A binder to this site on the DUF488 family protein from Gordonia neofelifaecis faced a mixed chemical problem. Across a stretch of helices and loops, several arginines and a few acidic residues sat among aromatic and aliphatic side chains, so the surface called for both charge pairing and nonpolar packing. All structures and binding effects here were predicted from modelled interfaces, not measured.

Target sequence: MITVSTCSFREYRPHMGVPVRTSVGAAKWFPHDVTEWPATYPRWSWVRTLDEPEYRTRYMAMLDARRDTIRAELDAFHSAGQPVCLLCHCNLAKPGAWCHRRLLAEYLGTAFGLTVPELGATATPW

Starting antibody Fv: VH: EVQLVQSGAEVKKPGESLRISCKGSGYDFTKDYYTWVRQMPGKGLEWMGRIDLLLSEINYSPSFQGHVTISADKSISTAYLQWSSLKASDTAMYYCARGRYSDPTKYGYWGQGTLVTVSS VL: DIQMTQSPSSLSASVGDRVTITCRASQSIRKSLNWYQQKPGKAPKLLIYAAKDLQSGVPSRFSGSGSGTDFTLTISSLQPEDFATYYCQQSYDENDITFGQGTKVEIK

Numbering is sequential along each chain, rather than by an antibody scheme. HC and LC mark the binder's heavy and light chains, and residues without either label belong to the target. Each mutant was made from the best design so far and compared with it.

LC S32A removed a CDR-L1 hydroxyl that hydrogen-bonded to target Thr49. Its predicted effect on binding was about neutral, and it was not kept. LC Ala32 packed against Thr49 instead, suggesting that a small nonpolar contact could stand in for that hydrogen bond.

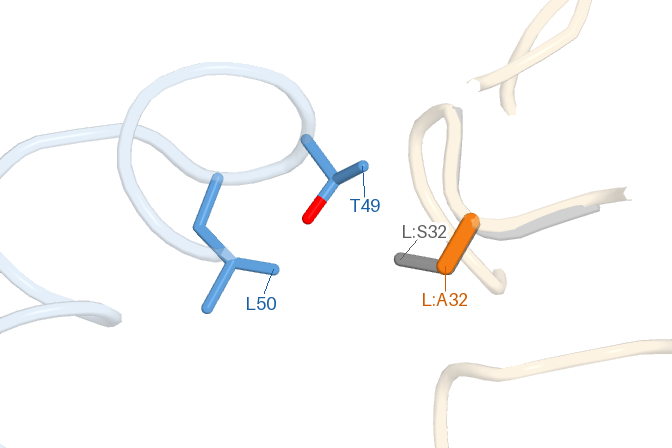
LC S32A beside target Thr49 and Leu50, with the old side chain gray, the new one orange and target residues blue. Throughout, dashed lines are the polar contacts of just the one model drawn; a bond that most other predictions lack is treated as absent in the text.

LC A50T enlarged a CDR-L2 alanine that only grazed target Arg48 and Thr49. For this mutant, predicted binding was higher, and it became the best design so far. LC Thr50 hydrogen-bonded to Arg48, while LC Lys31 and LC Ser32 lost their contacts with Thr49. A polar partner for the arginine was apparently worth more than those two contacts.

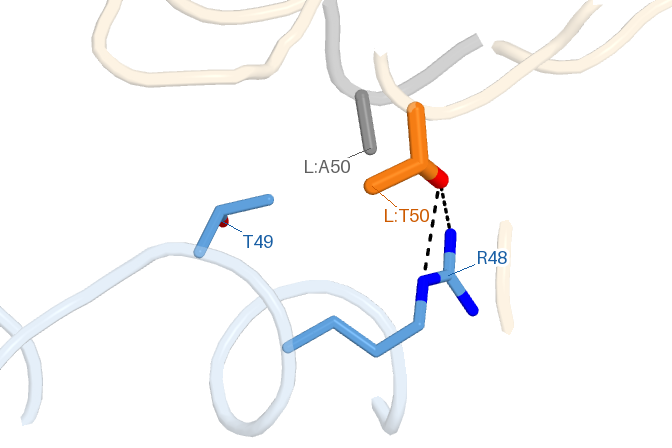
LC A50T with target Arg48 and Thr49.

HC S102Y put a large ring in CDR-H3, where the serine packed against target Trp44 and formed backbone-to-backbone hydrogen bonds with Trp44 and Ser45. Grafting it onto the best design so far loosened the predicted grip, so it was dropped. HC Tyr102 reached Val24 and kept the Trp44 contacts, but the Ser45 bond disappeared. HC Asp103 also left Ser45, and HC Tyr101 lost its hydrogen bonds to the Tyr41 backbone and Arg66. The added bulk probably pushed the loop out of position.

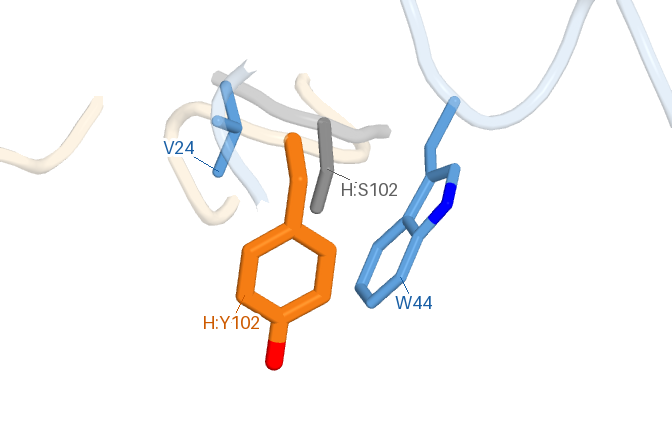
HC S102Y with target Val24 and Trp44.

LC Y92Q replaced a CDR-L3 tyrosine that packed against and hydrogen-bonded to target Glu54, with its backbone bonding to Arg58. This mutant showed diminished binding in the prediction and was set aside. LC Gln92 hardly reached either residue, although LC Glu94 gained a salt bridge with Arg58. A flexible amide seemed a poor substitute for a ring that both filled space and held a hydroxyl in place.

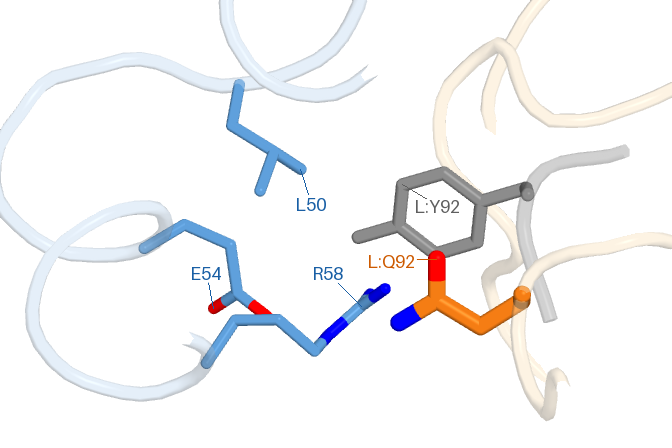
LC Y92Q with target Leu50, Glu54 and Arg58.

LC Y92R put a positive charge in place of the same tyrosine, between target Glu54 and Arg58. The computed effect on binding was detrimental, and the tyrosine stayed. LC Arg92 kept the backbone bond to Arg58 but formed no salt bridge with Glu54, and its charge lay near that of Arg58. LC Glu94 also lost its hydrogen bond to Trp46. Repulsion may have added to the cost of losing the ring.

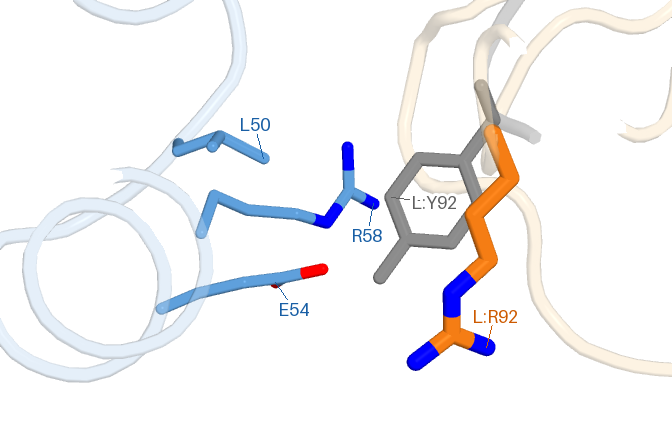
LC Y92R with target Leu50, Glu54 and Arg58.

HC Y33H shortened a CDR-H1 residue that hydrogen-bonded to target Arg43. For this substitution, modelled binding was higher, and it was carried forward alongside LC A50T. HC His33 itself made no persistent contact. However, HC Asp52 gained a salt bridge with Arg43, while LC Glu94 traded its own bridge with Arg43 for one with Arg58 and packed against Trp46. The benefit was probably indirect, with the smaller ring allowing a better arrangement of charge pairs.

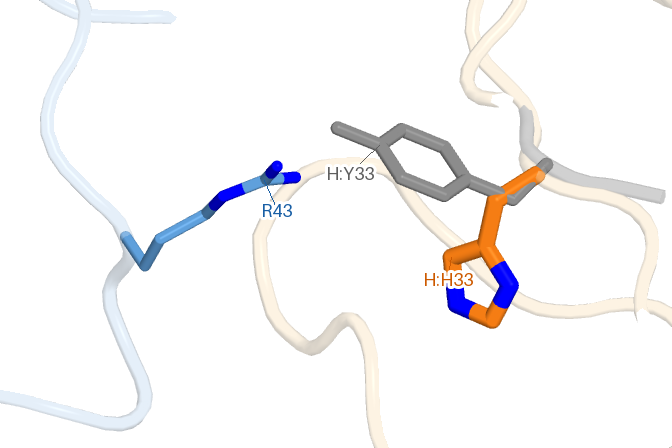
HC Y33H with target Arg43.

LC R30G stripped away a CDR-L1 side chain that packed against target Leu50 and formed salt bridges with Asp51 and Glu54. Adding it to the best design so far left the predicted grip roughly unchanged, and it was not adopted. LC Gly30 had no lasting contact, and LC Tyr92 came away from Leu50. Those salt bridges may have contributed little overall, as often happens when charged groups are already well hydrated.

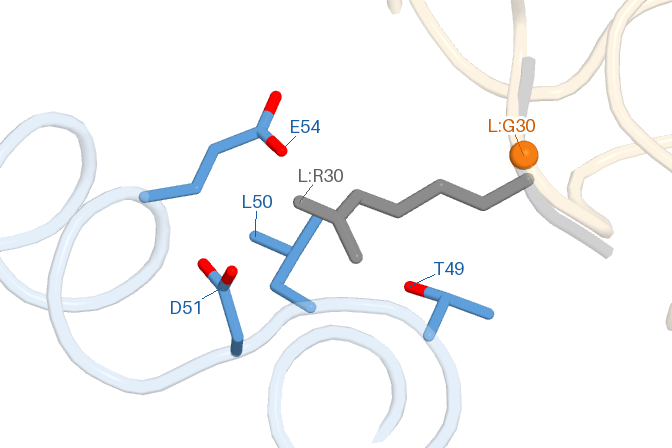
LC R30G with target Thr49, Leu50, Asp51 and Glu54.

LC Y92K replaced the CDR-L3 tyrosine, which now packed against target Leu50 as well as holding Glu54 and Arg58. Predicted binding was greatly diminished, and the mutant was discarded. It could not be placed reliably on the target, so there were no contacts to explain the result. As with glutamine and arginine, loss of the ring was a plausible cause.

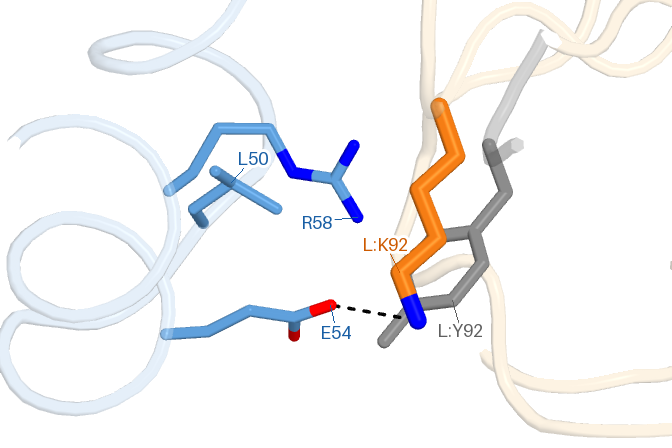
LC Y92K with target Leu50, Glu54 and Arg58.

HC S102G removed the side chain from the serine lying along target Trp44 and Ser45. The effect on predicted binding was essentially neutral, and serine was retained. HC Gly102 kept both backbone-to-backbone bonds and gained a further hydrogen bond to Ser45, though it no longer packed against Trp44. HC Tyr101 picked up Val24, while LC Tyr92 and LC Glu94 lost packing against Leu50 and Trp46, respectively. This position appeared to work mainly through its backbone.

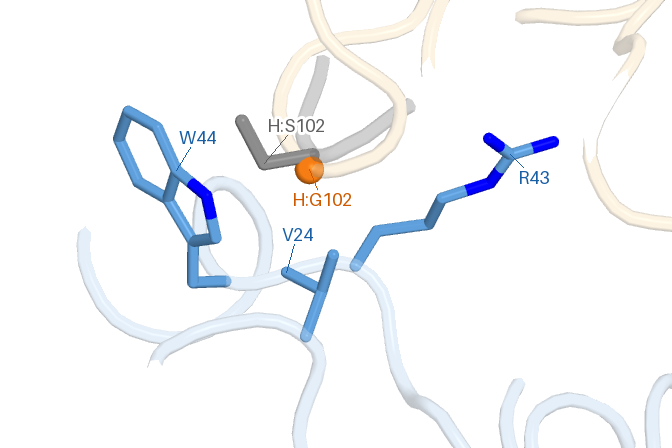
HC S102G with target Val24, Arg43 and Trp44.

HC Y101Q replaced a CDR-H3 tyrosine that packed against target Tyr41 and Arg43, hydrogen-bonded to Arg66 and the Tyr41 backbone, and bonded to Arg43 through its own backbone. Here computed binding was much lower, and the substitution was rejected. HC Gln101 touched Val24 but kept only the backbone bond to Arg43 from the original set. Arg43 also switched from HC Asp52 to LC Glu94, and light-chain packing against Leu50 and Trp46 was lost. The tyrosine seemed to brace more than its immediate neighbours.

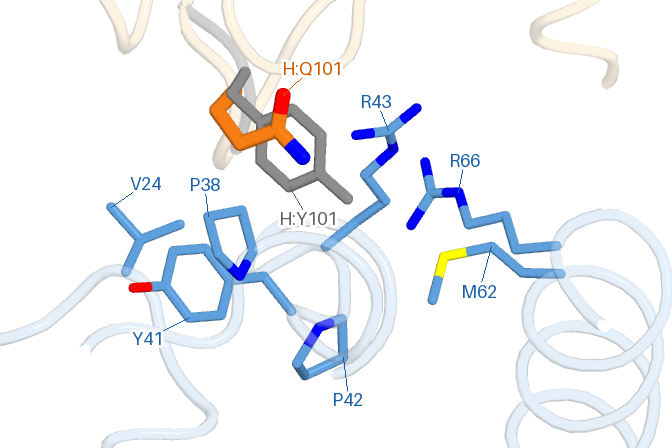
HC Y101Q among target Val24, Pro38, Tyr41, Pro42, Arg43, Met62 and Arg66.

LC Y92L put a purely nonpolar side chain where tyrosine contacted target Leu50, Glu54 and Arg58. Grafting it in sharply loosened the predicted grip, so it was not kept. No dependable pose emerged, leaving the cause uncertain. Leucine lacks both the flat ring and a hydroxyl for Glu54, and hydrophobicity alone was apparently insufficient.

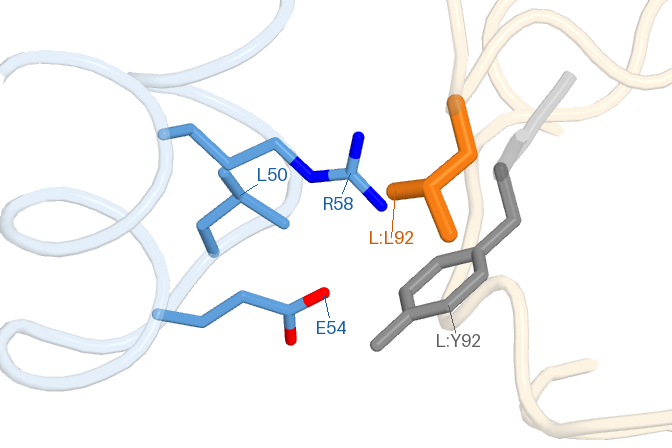
LC Y92L with target Leu50, Glu54 and Arg58.

HC S102L placed a branched side chain at the serine whose backbone paired with target Trp44 and Ser45. This mutant was predicted to bind far less well and was dropped. HC Leu102 packed against Val24, Tyr41 and Trp44, but lost the Ser45 bond. HC Leu54 lost its packing against Tyr41, HC Tyr101 lost its bond to that residue's backbone, and Arg43 moved from HC Asp52 to LC Glu94. The new packing probably came at the expense of the neighbours' fit.

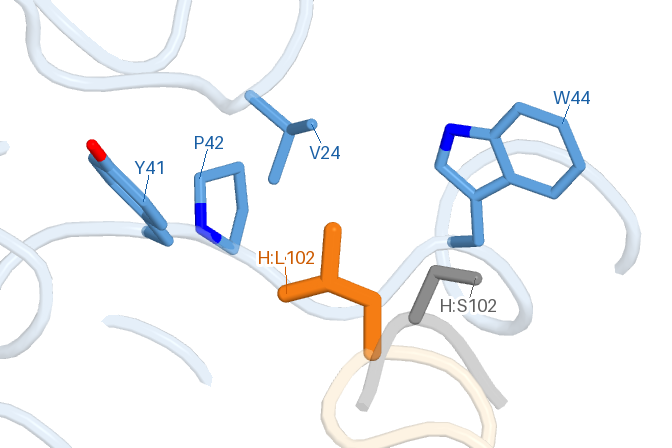
HC S102L with target Val24, Tyr41, Pro42 and Trp44.

HC D52L removed the CDR-H2 carboxylate that formed a salt bridge with target Arg43. Its modelled effect on binding was detrimental, so aspartate stayed. HC Leu52 only brushed Arg66, and Arg43 paired with LC Glu94. Packing was also lost between HC Leu54 and Tyr41, HC Leu55 and Ala39, and HC Tyr101 and Arg43. The aspartate likely helped seat the surrounding loops as well as matching the arginine's charge.

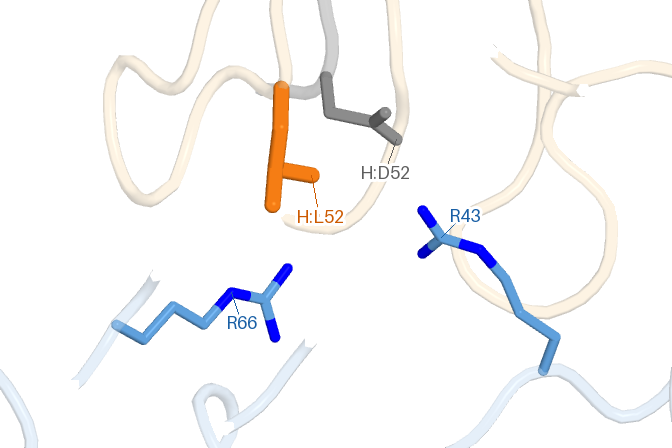
HC D52L with target Arg43 and Arg66.

HC L54D introduced a charge at a CDR-H2 leucine that packed against target Pro38 and Tyr41. For this mutant, predicted binding was far lower, and it was set aside. No trustworthy complex was obtained, but a carboxylate would be expected to shed water against those rings with little in return.

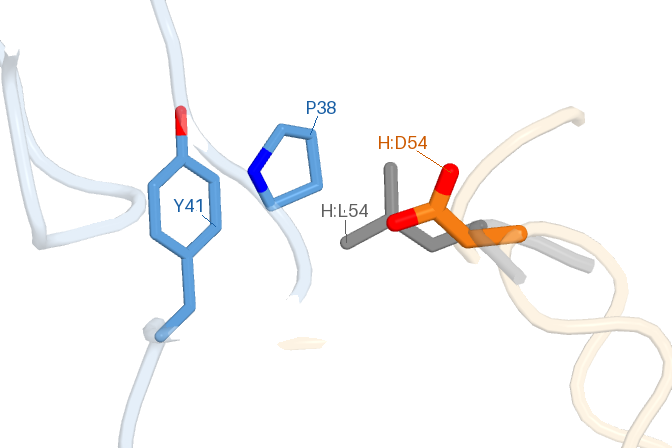
HC L54D laid onto the earlier design's pose, with target Pro38 and Tyr41.

HC S102D gave a larger, charged side chain to the serine bonded to target Trp44 and Ser45. On the best design so far, it weakened the predicted grip and was not adopted. HC Asp102 packed against Val24 and Trp44 but lost the Ser45 bond. HC Leu54 left Tyr41, HC Leu55 left Pro38, and Arg43 again traded HC Asp52 for LC Glu94. Aromatic, aliphatic and acidic replacements had all broken the same backbone bond, pointing to limited room.

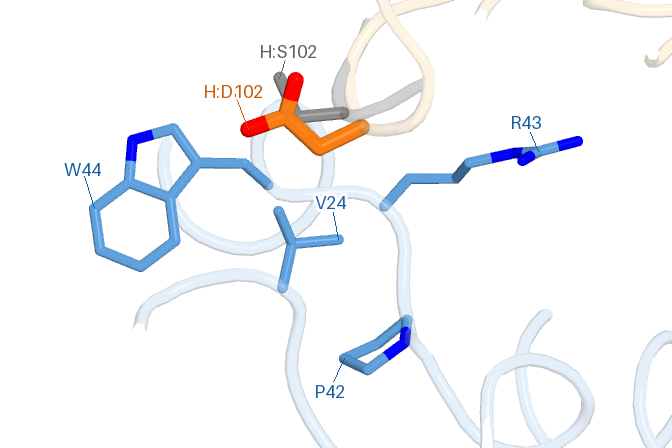
HC S102D with target Val24, Pro42, Arg43 and Trp44.

HC L54Y put an aromatic ring in place of the leucine resting on target Pro38 and Tyr41. Computed binding was greatly diminished, and leucine was retained. HC Tyr54 kept both packing contacts and added a hydrogen bond to Glu36, so its own contacts did not explain the decline. The HC Asp52 bridge to Arg43 and LC Tyr92 packing against Leu50 were lost, hinting that the larger ring shifted the binder.

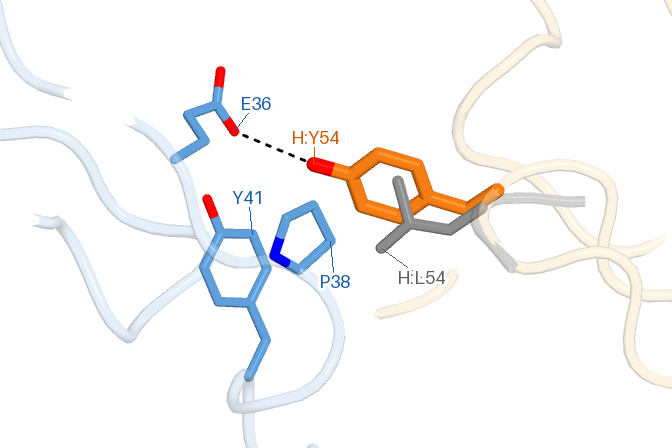
HC L54Y with target Glu36, Pro38 and Tyr41.

HC Y101T shortened the tyrosine that spanned target Tyr41, Arg43 and Arg66. The predicted effect on binding was detrimental, and it was not kept. HC Thr101 held only the backbone bond to Arg43, and the wider contacts changed as they had with glutamine. Its hydroxyl presumably could not reach the tyrosine's partners, though the contacts did not show why threonine cost less than glutamine.

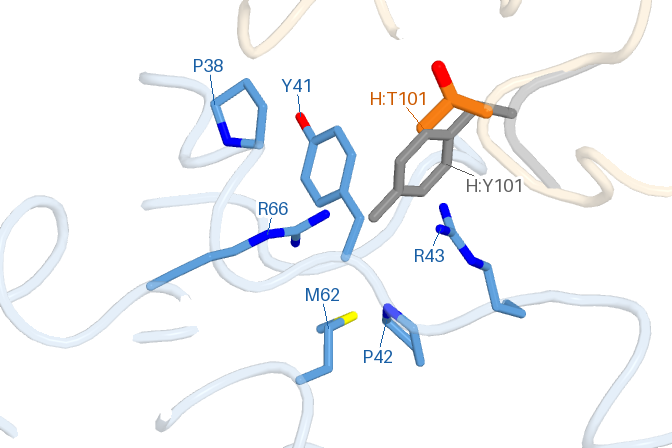
HC Y101T among target Pro38, Tyr41, Pro42, Arg43, Met62 and Arg66.

The best design overall carried LC A50T and HC Y33H. It was predicted to bind far better than the starting antibody, with a confidently modelled interface, although the LC Thr50 hydrogen bond to Arg48 was no longer among its contacts.

Final sequence: VH: EVQLVQSGAEVKKPGESLRISCKGSGYDFTKDHYTWVRQMPGKGLEWMGRIDLLLSEINYSPSFQGHVTISADKSISTAYLQWSSLKASDTAMYYCARGRYSDPTKYGYWGQGTLVTVSS VL: DIQMTQSPSSLSASVGDRVTITCRASQSIRKSLNWYQQKPGKAPKLLIYTAKDLQSGVPSRFSGSGSGTDFTLTISSLQPEDFATYYCQQSYDENDITFGQGTKVEIK

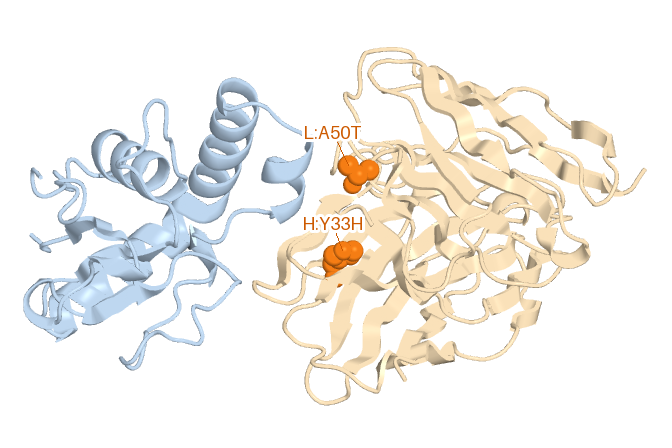
The whole final complex, with the target pale blue, the binder pale orange and side chains that differ from the start as orange spheres.

For this target, the predictions favored two tyrosines that combined packing with hydrogen bonding: HC Tyr101 against Tyr41, Arg43 and Arg66, and LC Tyr92 against Leu50 and Glu54. They favored a compact nonpolar leucine at HC position 54 over Pro38 and Tyr41, and serine or glycine at HC position 102 so that the backbone could pair with Trp44 and Ser45. Arg43 was best served by HC Asp52, with histidine at HC position 33 and LC Glu94 free to engage Arg58. Threonine was preferred to alanine at LC position 50, near Arg48, whereas the LC Arg30 salt bridges and LC Ser32 hydroxyl appeared dispensable.

The changes to avoid, by the same predictions, were nonaromatic replacements for either tyrosine, charge or extra bulk at HC position 54, side chains larger than serine at HC position 102, and loss of the acid at HC position 52.